# Reshaping a nanobody against ClpS

The target is the ATP-dependent Clp protease adapter protein ClpS from Cyanophyceae, possibly just one domain of it.

Target sequence: MSVETLERSSTVRKPAPRYRVLLHNDDYNSMEYVVQTLMQTVASLTQPQAVDIMMEAHTNGLALVITCAQEHAEFYCETLKNHGLISTMEPDE

Starting nanobody, numbered sequentially along the chain: EVQLVESGGGLVQPGGSLRLSCAASGVTSSNYEMGWFRQAPGKGREFVATHMVILGVERTNYADSVKGRFTISRDNAGNSVYLQMNSLRAEDTAVYYCLFERLSSGRYRDDEDYWGQGTQVTVSS

Folding the sequences together gives this model.
Amino acid sequence: MSVETLERSSTVRKPAPRYRVLLHNDDYNSMEYVVQTLMQTVASLTQPQAVDIMMEAHTNGLALVITCAQEHAEFYCETLKNHGLISTMEPDE
Amino acid sequence: EVQLVESGGGLVQPGGSLRLSCAASGVTSSNYEMGWFRQAPGKGREFVATHMVILGVERTNYADSVKGRFTISRDNAGNSVYLQMNSLRAEDTAVYYCLFERLSSGRYRDDEDYWGQGTQVTVSS
């Protein structure tokens, strides 16, 4: 075992910042369109999950779509907005 | 035109059970919510339970005051919803109304709500 194998093997890894992608209430678009757009934008969402997100946004004004790394959150948020939905993102603190 | 007919109300002792039925006709929507609200004397209409179907996804929701005691279900043939009410209490005394709401086109509120005439449930010894 050499001195070089004793180099700092433990580093404090700072977790990548996580962001919450949010969907706001939308009285303009159809339920079908909102659900389809969510599933097309965020491939990990199942249809039941997308329906729940859409209904929560409708009922409570706001719903969490997904929590993810900043670059992905920016992509999701912008893609949802480009499809005419109302979306924002915020740090997951 | 959607029409709703409730049945199954009546007088029952505390701890008893009743099953309410709501038969709907004229239902043409594949995205809808059906359910039950109730109104006690001198009070506003109170949410009880709903069954929702959107894009083939079915969900139920219950008021906290009835969870574990009431069960909403639907006839697989289509046009009826049921409310099984167990462990009834005096505070469950009310007129129970069936609601149907079409859920489409982003506007699924007031203009598409249909209500039944109501059925009386009385829980008294």
């Amino acid at each position: 075992m050499s001195v070089e194998t004793l180099e700092r093997s433990s580093t404090v890894r700072k977790p990548a910042p996580r962001y919450r992608v949010l969907l706001h209430n939308d009285d303009y678009n159809s339920m079908e369109y909102v659900v389809q757009t969510l599933m097309q934008t965020v491939a990990s969402l199942t249809q039941p999950q997308a329906v729940d997100i859409m209904m929560e946004a409708h009922t409570n004004g706001l719903a969490l779509v997904i929590t993810c790394a900043q670059e992905h959150a920016e992509f999701y948020c912008e893609t949802l907005k480009n499809h005419g939905l109302i979306s924002t993102m915020e740090p997951d603190e | 035109e959607v029409q709703l007919v409730e049945s199954g109300g009546g007088l029952v002792q505390p701890g008893g059970s009743l099953r309410l039925s709501c038969a709907a006709s004229g239902v043409t929507s594949s995205n809808y919510e059906m359910g039950w609200f109730r109104q006690a004397p001198g009070k506003g209409r109170e949410f009880v339970a709903t069954h929702m179907v959107i894009l083939g996804v079915e969900r139920t929701n219950y008021a906290d005051s009835v969870k574990g005691r009431f069960t909403i279900s639907r006839d697989n043939a289509g046009n009826s919803v049921y409310l099984q009410m167990n462990s009834l209490r005096a505070e469950d005394t009310a007129v129970y109304y069936c609601l149907f709401e079409r859920l489409s086109s982003g506007r699924y509120r007031d203009d598409e709500d249909y209500w039944g005439q109501g059925t009386q449930v009385t829980v008294s010894s």

All structures and binding outcomes here are computed predictions, and none has been measured.

## The CDR3 and CDR2 loops

Round 1 tries G106→P in the binder's CDR3. The starting design has no reliable placement on ClpS, so G106 has no contacts to report. Adding the proline should make binding essentially no different. Proline stiffens a loop where glycine leaves it flexible, but the placement stays uncertain, and the start remains the running best.

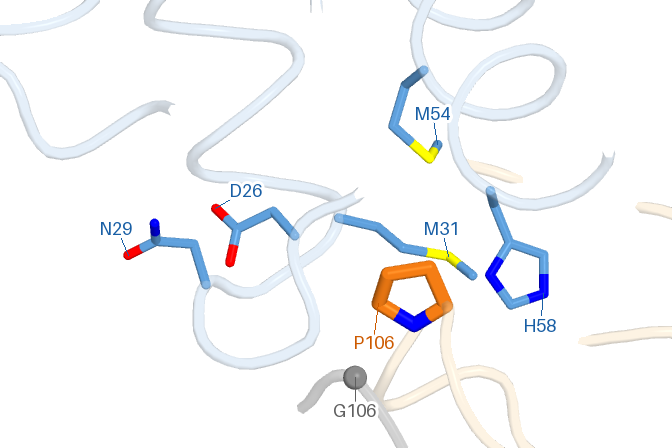
G106→P near the target's D26, N29 and M31, with the old binder laid onto the new pose; old side chains are gray, new ones orange and target residues blue. Throughout, dashed lines are the polar contacts of just the one model drawn; a bond that most other predictions lack is treated as absent in the text.

Round 2 makes R109→Y, also in CDR3 and also without known partners. The swap is expected to leave the complex about as it was. Trading a positive charge for an aromatic ring brings no trustworthy pose, and it is set aside.

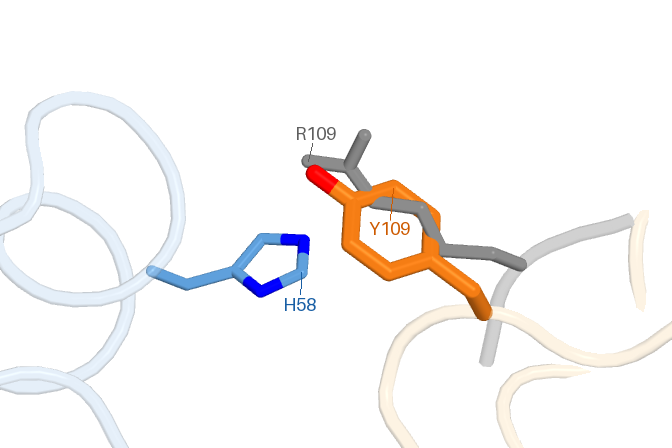
R109→Y beside the target's H58.

Round 3 combines L55→G in CDR2 with S104→A and G106→P in CDR3, none of which has contacts to go on. Applied to the start, the trio is predicted to be detrimental to binding. Removing the leucine may cost useful hydrophobic surface, but with neither design firmly placed, that is a guess.

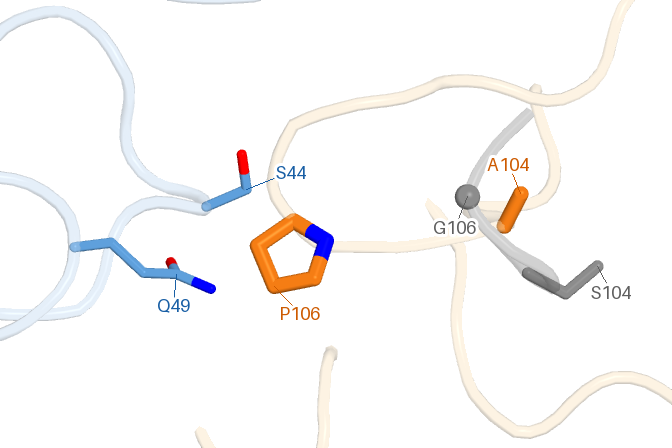
G106→P and S104→A with the target's S44 and Q49, the old binder laid onto the new pose.

Round 4 changes CDR2 by I54→Q, again with no established contacts. What follows is weaker predicted binding. The variant is still not convincingly docked. Glutamine is polar where isoleucine is greasy, so the position may prefer a hydrophobic side chain. The start stays the running best.

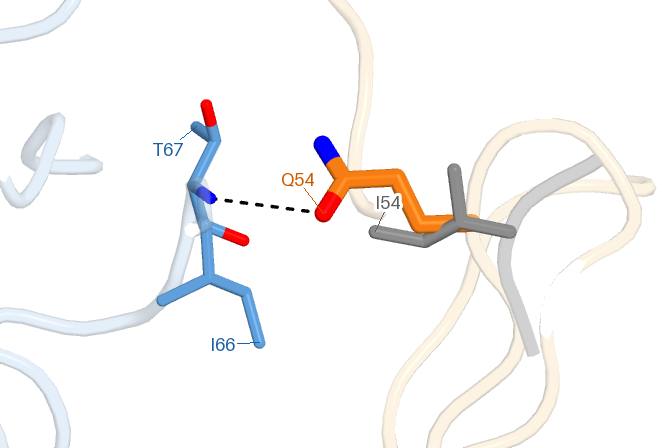
I54→Q with the target's I66 and T67, the old binder laid onto the new pose.

## CDR3 positions 103 and 105

Round 5 tries L103→F, at a leucine with no assignable partner. Adding this swap should make binding tighter. A credible complex now appears, with F103 resting against the target's helical residues M31 and M55. Methionine's flexible, sulfur-containing side chain sits well against aromatic rings, which plausibly gives the loop an anchor. This design becomes the running best.

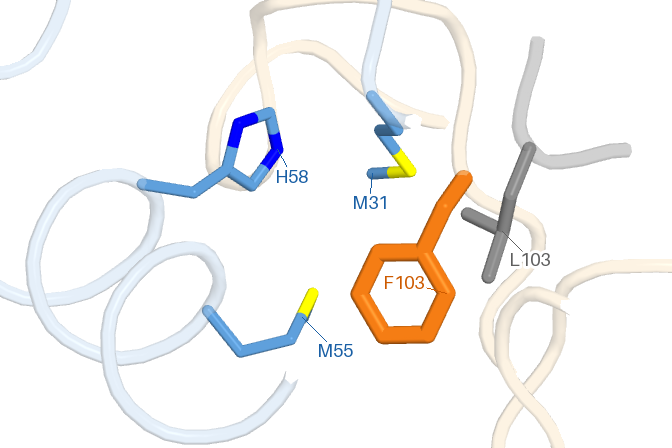
L103→F with the target's M31, M55 and H58.

Round 6 makes S105→K, where the serine just grazes the target's S30 and M31. The swap is expected to leave the complex roughly unchanged. K105 finds no lasting partner, so its long, charged side chain probably spends its time in water. It is not kept.

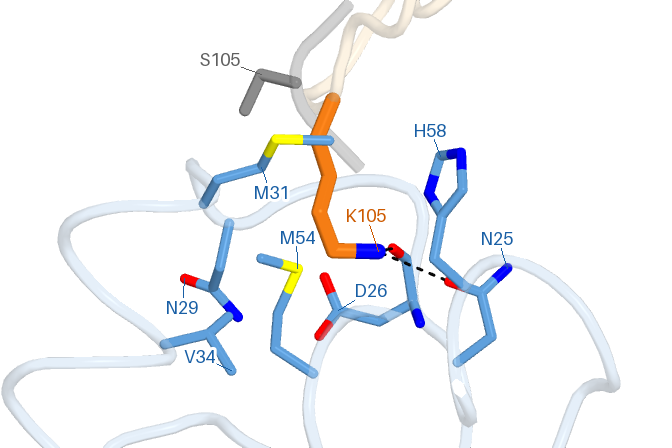
S105→K with target residues including D26, N29, M31 and H58.

Round 7 pairs V53→T in CDR2 with F103→L. V53 has no regular contact with ClpS, while F103 lies against the target's M31 and M55. Applied to the running best, the pair is predicted to hurt binding. The pose becomes unreliable again. This variant is simply the start plus T53, so losing the ring gained in round 5 is the likely cause.

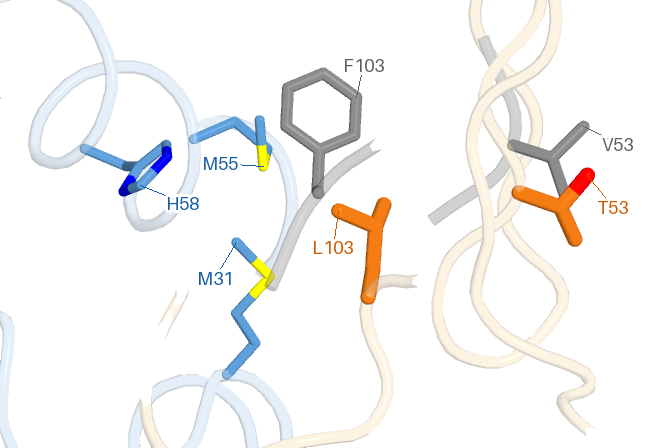
F103→L and V53→T with the target's M31, M55 and H58.

## Where the loops meet the target's helices

Round 8 brings L55→R, R59→W and G106→P. The binder's L55 nestles against the target's M31, E32 and V35, with a backbone hydrogen bond to Q47. R59 forms a salt bridge with the target's D52, and G106 brushes its D27, N29 and M31.

What follows is a large drop in predicted binding, and no dependable pose survives. Putting a charge on a partly greasy patch and removing a salt bridge could each be costly, but this round cannot separate them.

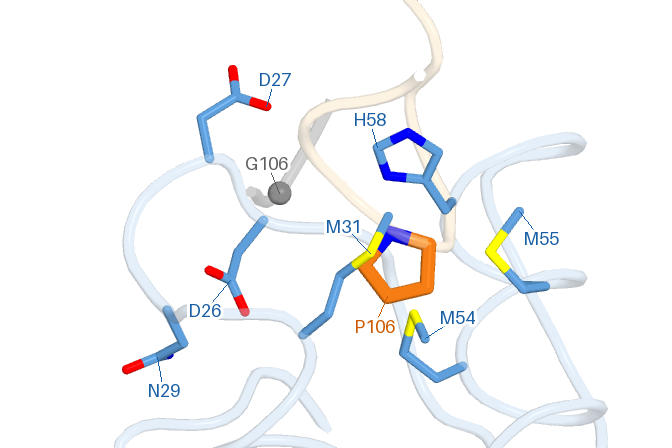
G106→P with target residues including D27, N29 and M31, the variant laid onto the earlier design's pose.

Round 9 tries F103→M, replacing the ring that meets the target's M31 and M55. Adding methionine here should make binding weaker. M103 reaches the same partners, and the binder's V57 picks up the target's Q47. However, the binder's L55 loses the target's M31, and its D111 loses a hydrogen bond to H58. A flexible chain may brace this pose less well than a rigid ring, so F103 stays.

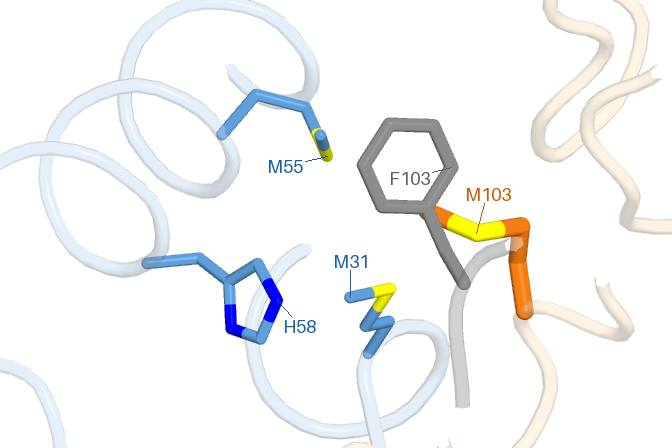
F103→M with the target's M31, M55 and H58.

Round 10 combines V57→F with S105→L. V57, in CDR2, sits against the target's P48 and V51, while S105 only skims its S30 and M31. The pair is expected to weaken the complex greatly. The binder no longer has a clear place on ClpS. Both swaps add bulk, and a ring may be too large for the valine's spot, though the leucine could share the blame.

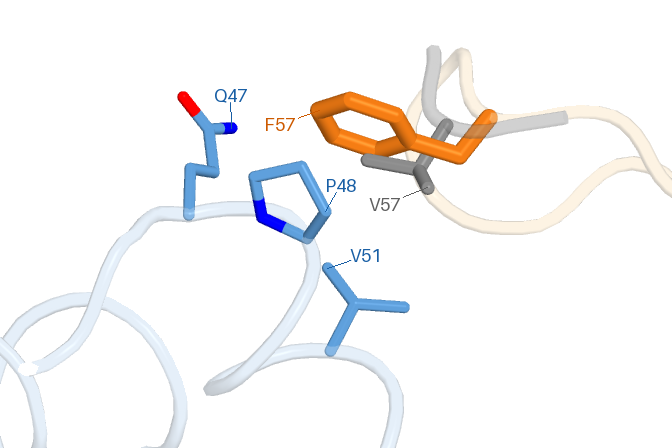
V57→F with the target's Q47, P48 and V51.

Round 11 makes V57→K, R59→Y and S105→V. These replace the contact with the target's P48 and V51, the salt bridge to its D52, and the light touch on its S30 and M31. Together they are predicted to be very detrimental to binding. Again the pose dissolves into uncertainty. Lysine is a poor match for a nonpolar patch and tyrosine cannot form a salt bridge, though neither is tested alone. The round 5 design remains the running best.

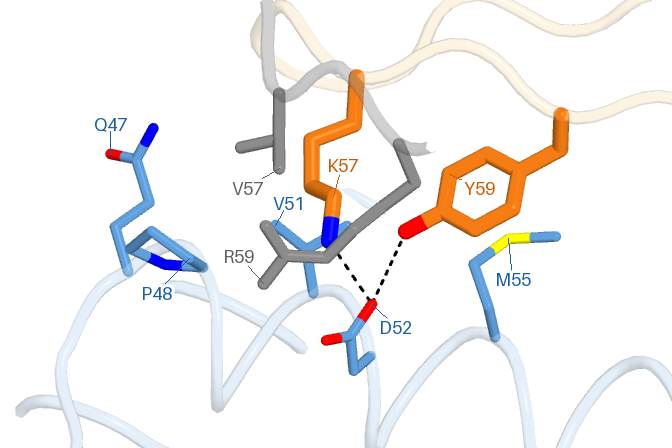
V57→K and R59→Y with the target's P48, V51, D52 and their neighbors.

## The target's N25–S30 loop and the helix beside it

Round 12 changes CDR3 by G106→P and R109→K. G106 is in faint contact with the target's D27, N29 and M31, and R109 with its H58. What follows is stronger predicted binding.

P106 settles against the target's D27 and Y28, while K109 has no consistent partner. The binder's V57 gains the target's Q47, although its M52 lets go of M55 and its F103 of M31. Proline may hold the loop in a shape that suits this surface. It made little difference alone in round 1, though, so the gain belongs to the pair in this setting. Both swaps enter the running best.

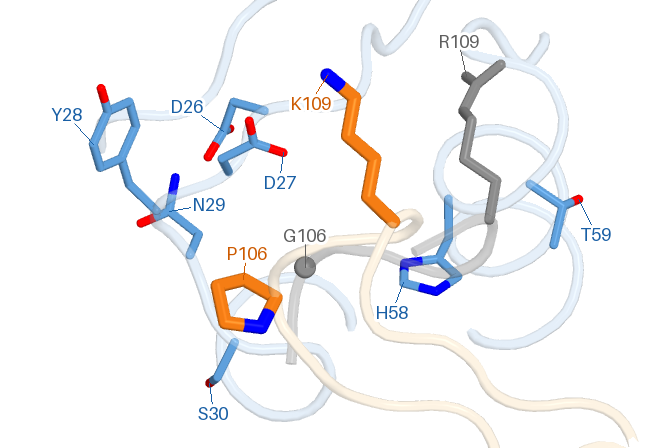
G106→P and R109→K with target residues including D27, Y28 and H58.

Round 13 tries L55→F, F103→L and S105→K. The binder's L55 touches the target's M31, E32, V35 and V51, with a backbone hydrogen bond to Q47. F103 leans on the target's M55, and S105 now lies against its M31 and hydrogen-bonds to that residue's backbone. Adding these swaps should make binding tighter.

The binder repositions. F55 lies along the target's helix at E32, V35 and Q36. L103 touches the target's M31 and forms backbone-to-backbone hydrogen bonds with M31 and E32, while K105 merely brushes S30. The binder's N31, in CDR1, gains a hydrogen bond to E32, and its M52 meets the target's M54 and M55. In exchange, its I54 leaves the target's M55, and P106 leaves D27 and Y28.

Leucine at 103 fared worse earlier, so its value seems to depend on its surroundings. Perhaps a ring at 55 supplies the anchoring that a ring at 103 once did, but no swap is isolated here. All three join the running best.

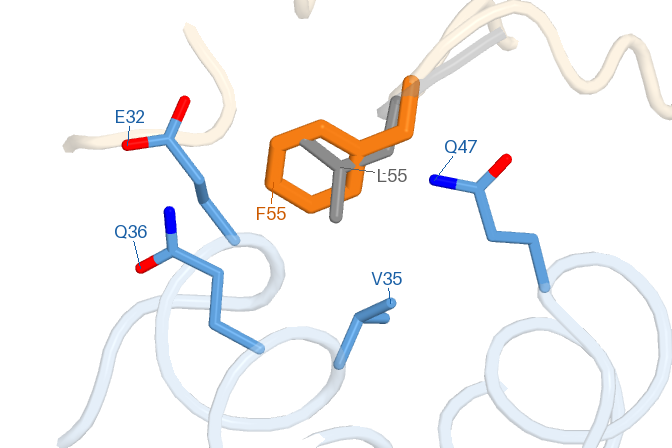
L55→F with the target's E32, V35, Q36 and Q47, the old binder laid onto the new pose.

Round 14 makes F55→V, R59→K and L103→Q. F55 covers the target's E32, V35 and Q36, R59 pairs with its D52, and L103 holds its M31 and E32. The combination is expected to weaken the complex.

The binder moves again. V55 contacts the target's M31, E32 and V35, with a backbone hydrogen bond to Q47, and K59 keeps the salt bridge. Q103 still touches the target's M31 but lacks leucine's backbone bonds. The binder's I54 trades the target's V35 for M55, its M52 loses M54, and its R107 loses N25. New contacts from the binder's N31 and K105 apparently do not compensate. A smaller side chain at 55 and a polar one at 103 may fit the helix less well, and the swaps are dropped.

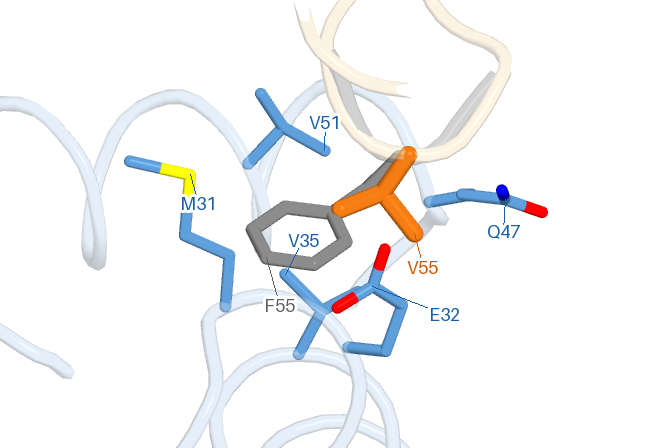
F55→V with the target's M31, E32, V35, Q47 and V51, the old binder laid onto the new pose.

## CDR2 position 53 and the far side of CDR3

Round 15 tries V53→T alone, at a residue with no persistent target contact. Applied to this binder, it is predicted to be about neutral. T53 also stays clear of ClpS, though its neighbor I54 loses the target's M31. Threonine has nearly the shape of valine, which probably explains the tolerance. The running best keeps V53.

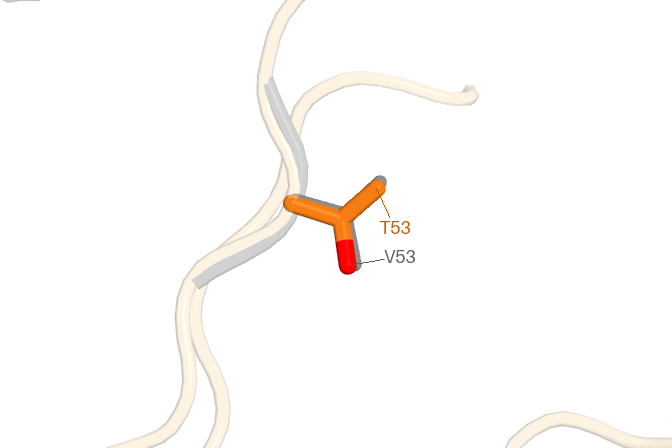
V53→T, with no target residue close enough to be drawn.

Round 16 brings L103→I and R107→N. L103 touches the target's M31 and bonds to the backbone of M31 and E32. R107 hydrogen-bonds to the target's N25 and H58 and to the backbone of D26 and N29. It also forms a salt bridge with D26 and lies against D27 and M31.

What follows is a steep fall in predicted binding, with no believable pose left. Isoleucine branches next to the backbone and might disturb the bonds at 103, while asparagine is much shorter than arginine. Either or both could be responsible.

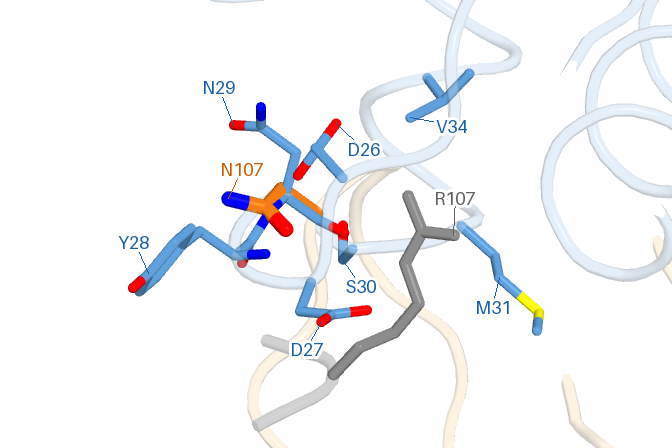
R107→N with target residues including D26, D27, N29 and M31, the variant laid onto the earlier design's pose.

Round 17 makes R107→I alone, replacing that same arginine and its polar links to the target's N25, D26, N29 and H58. Adding isoleucine should make binding little different. I107 lies against the target's D27, M31 and H58, and its backbone hydrogen-bonds to that of D27. Nonpolar contact and a main-chain bond seem able to stand in for the network. That suggests losing the arginine's charge does not by itself explain round 16. R107 stays.

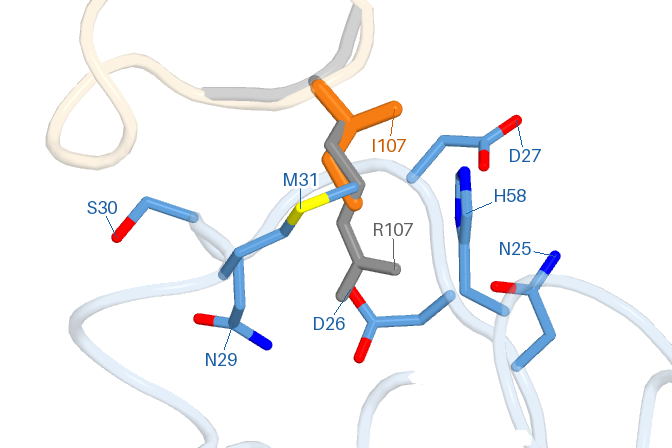
R107→I with target residues including N25, D26, D27, M31 and H58.

Round 18 tries Y108→I. The tyrosine rests on the target's Y28 and makes a backbone-to-backbone hydrogen bond with D27. The swap is expected to leave the complex much the same. I108 keeps that bond and touches both target residues, so the ring appears dispensable. The binder's R107 gains a backbone bond to D27 and closer contact with H58, but loses its D26 salt bridge and its bond to N29. L103 loses its backbone bond to the target's M31. The swap is not kept.

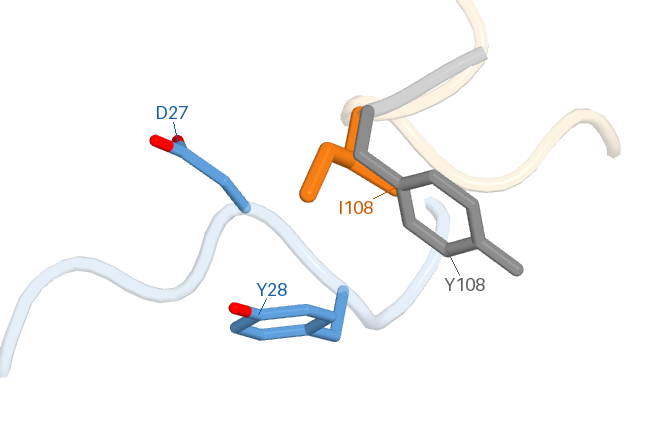
Y108→I with the target's D27 and Y28.

## What ClpS wants from a binder

The best design overall comes from round 13 and carries L55→F, S105→K, G106→P and R109→K, with position 103 back at leucine. It is predicted to bind far better than the start, although its modeled interface is only moderately confident.

Final sequence: EVQLVESGGGLVQPGGSLRLSCAASGVTSSNYEMGWFRQAPGKGREFVATHMVIFGVERTNYADSVKGRFTISRDNAGNSVYLQMNSLRAEDTAVYYCLFERLSKPRYKDDEDYWGQGTQVTVSS

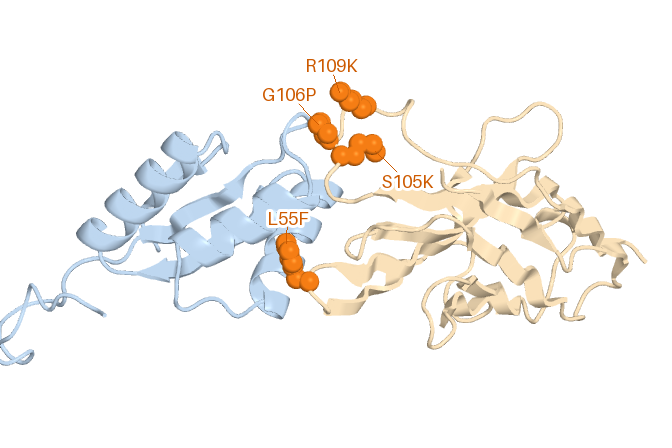
The whole final complex, with the target pale blue, the binder pale orange and side chains that differ from the start as orange spheres.

The predictions favor a hydrophobic CDR2 laid across the target's helices. The binder's M52 meets the target's M54 and M55, and its I54 meets M31, V35 and V51. F55 spreads over E32, V35 and Q36, while the compact V57 fits against Q47, P48 and V51. Polar contacts complete this face, with a positive charge at binder position 59 for the target's D52 and a hydrogen bond from the binder's N31 to E32.

In CDR3, they favor a hydrophobic residue at 103 near the target's M31: phenylalanine in the earlier pose, leucine in the final one. Positions 107 and 108 hold the target's loop around D27 and Y28, and each accepts isoleucine, so fit and backbone bonding seem to matter more than a particular charge or ring. P106 with K109 is favored as a pair, while positions 53 and 105 tolerate threonine and lysine, respectively.

The predictions argue against glutamine at 54, methionine in place of F103, and I103 together with N107. They also disfavor designs that shrink or charge position 55, put a bulky or charged residue at 57, or replace the positive charge at 59 with a ring. Those last warnings all come from combined swaps, so they apply most firmly to the combinations tried.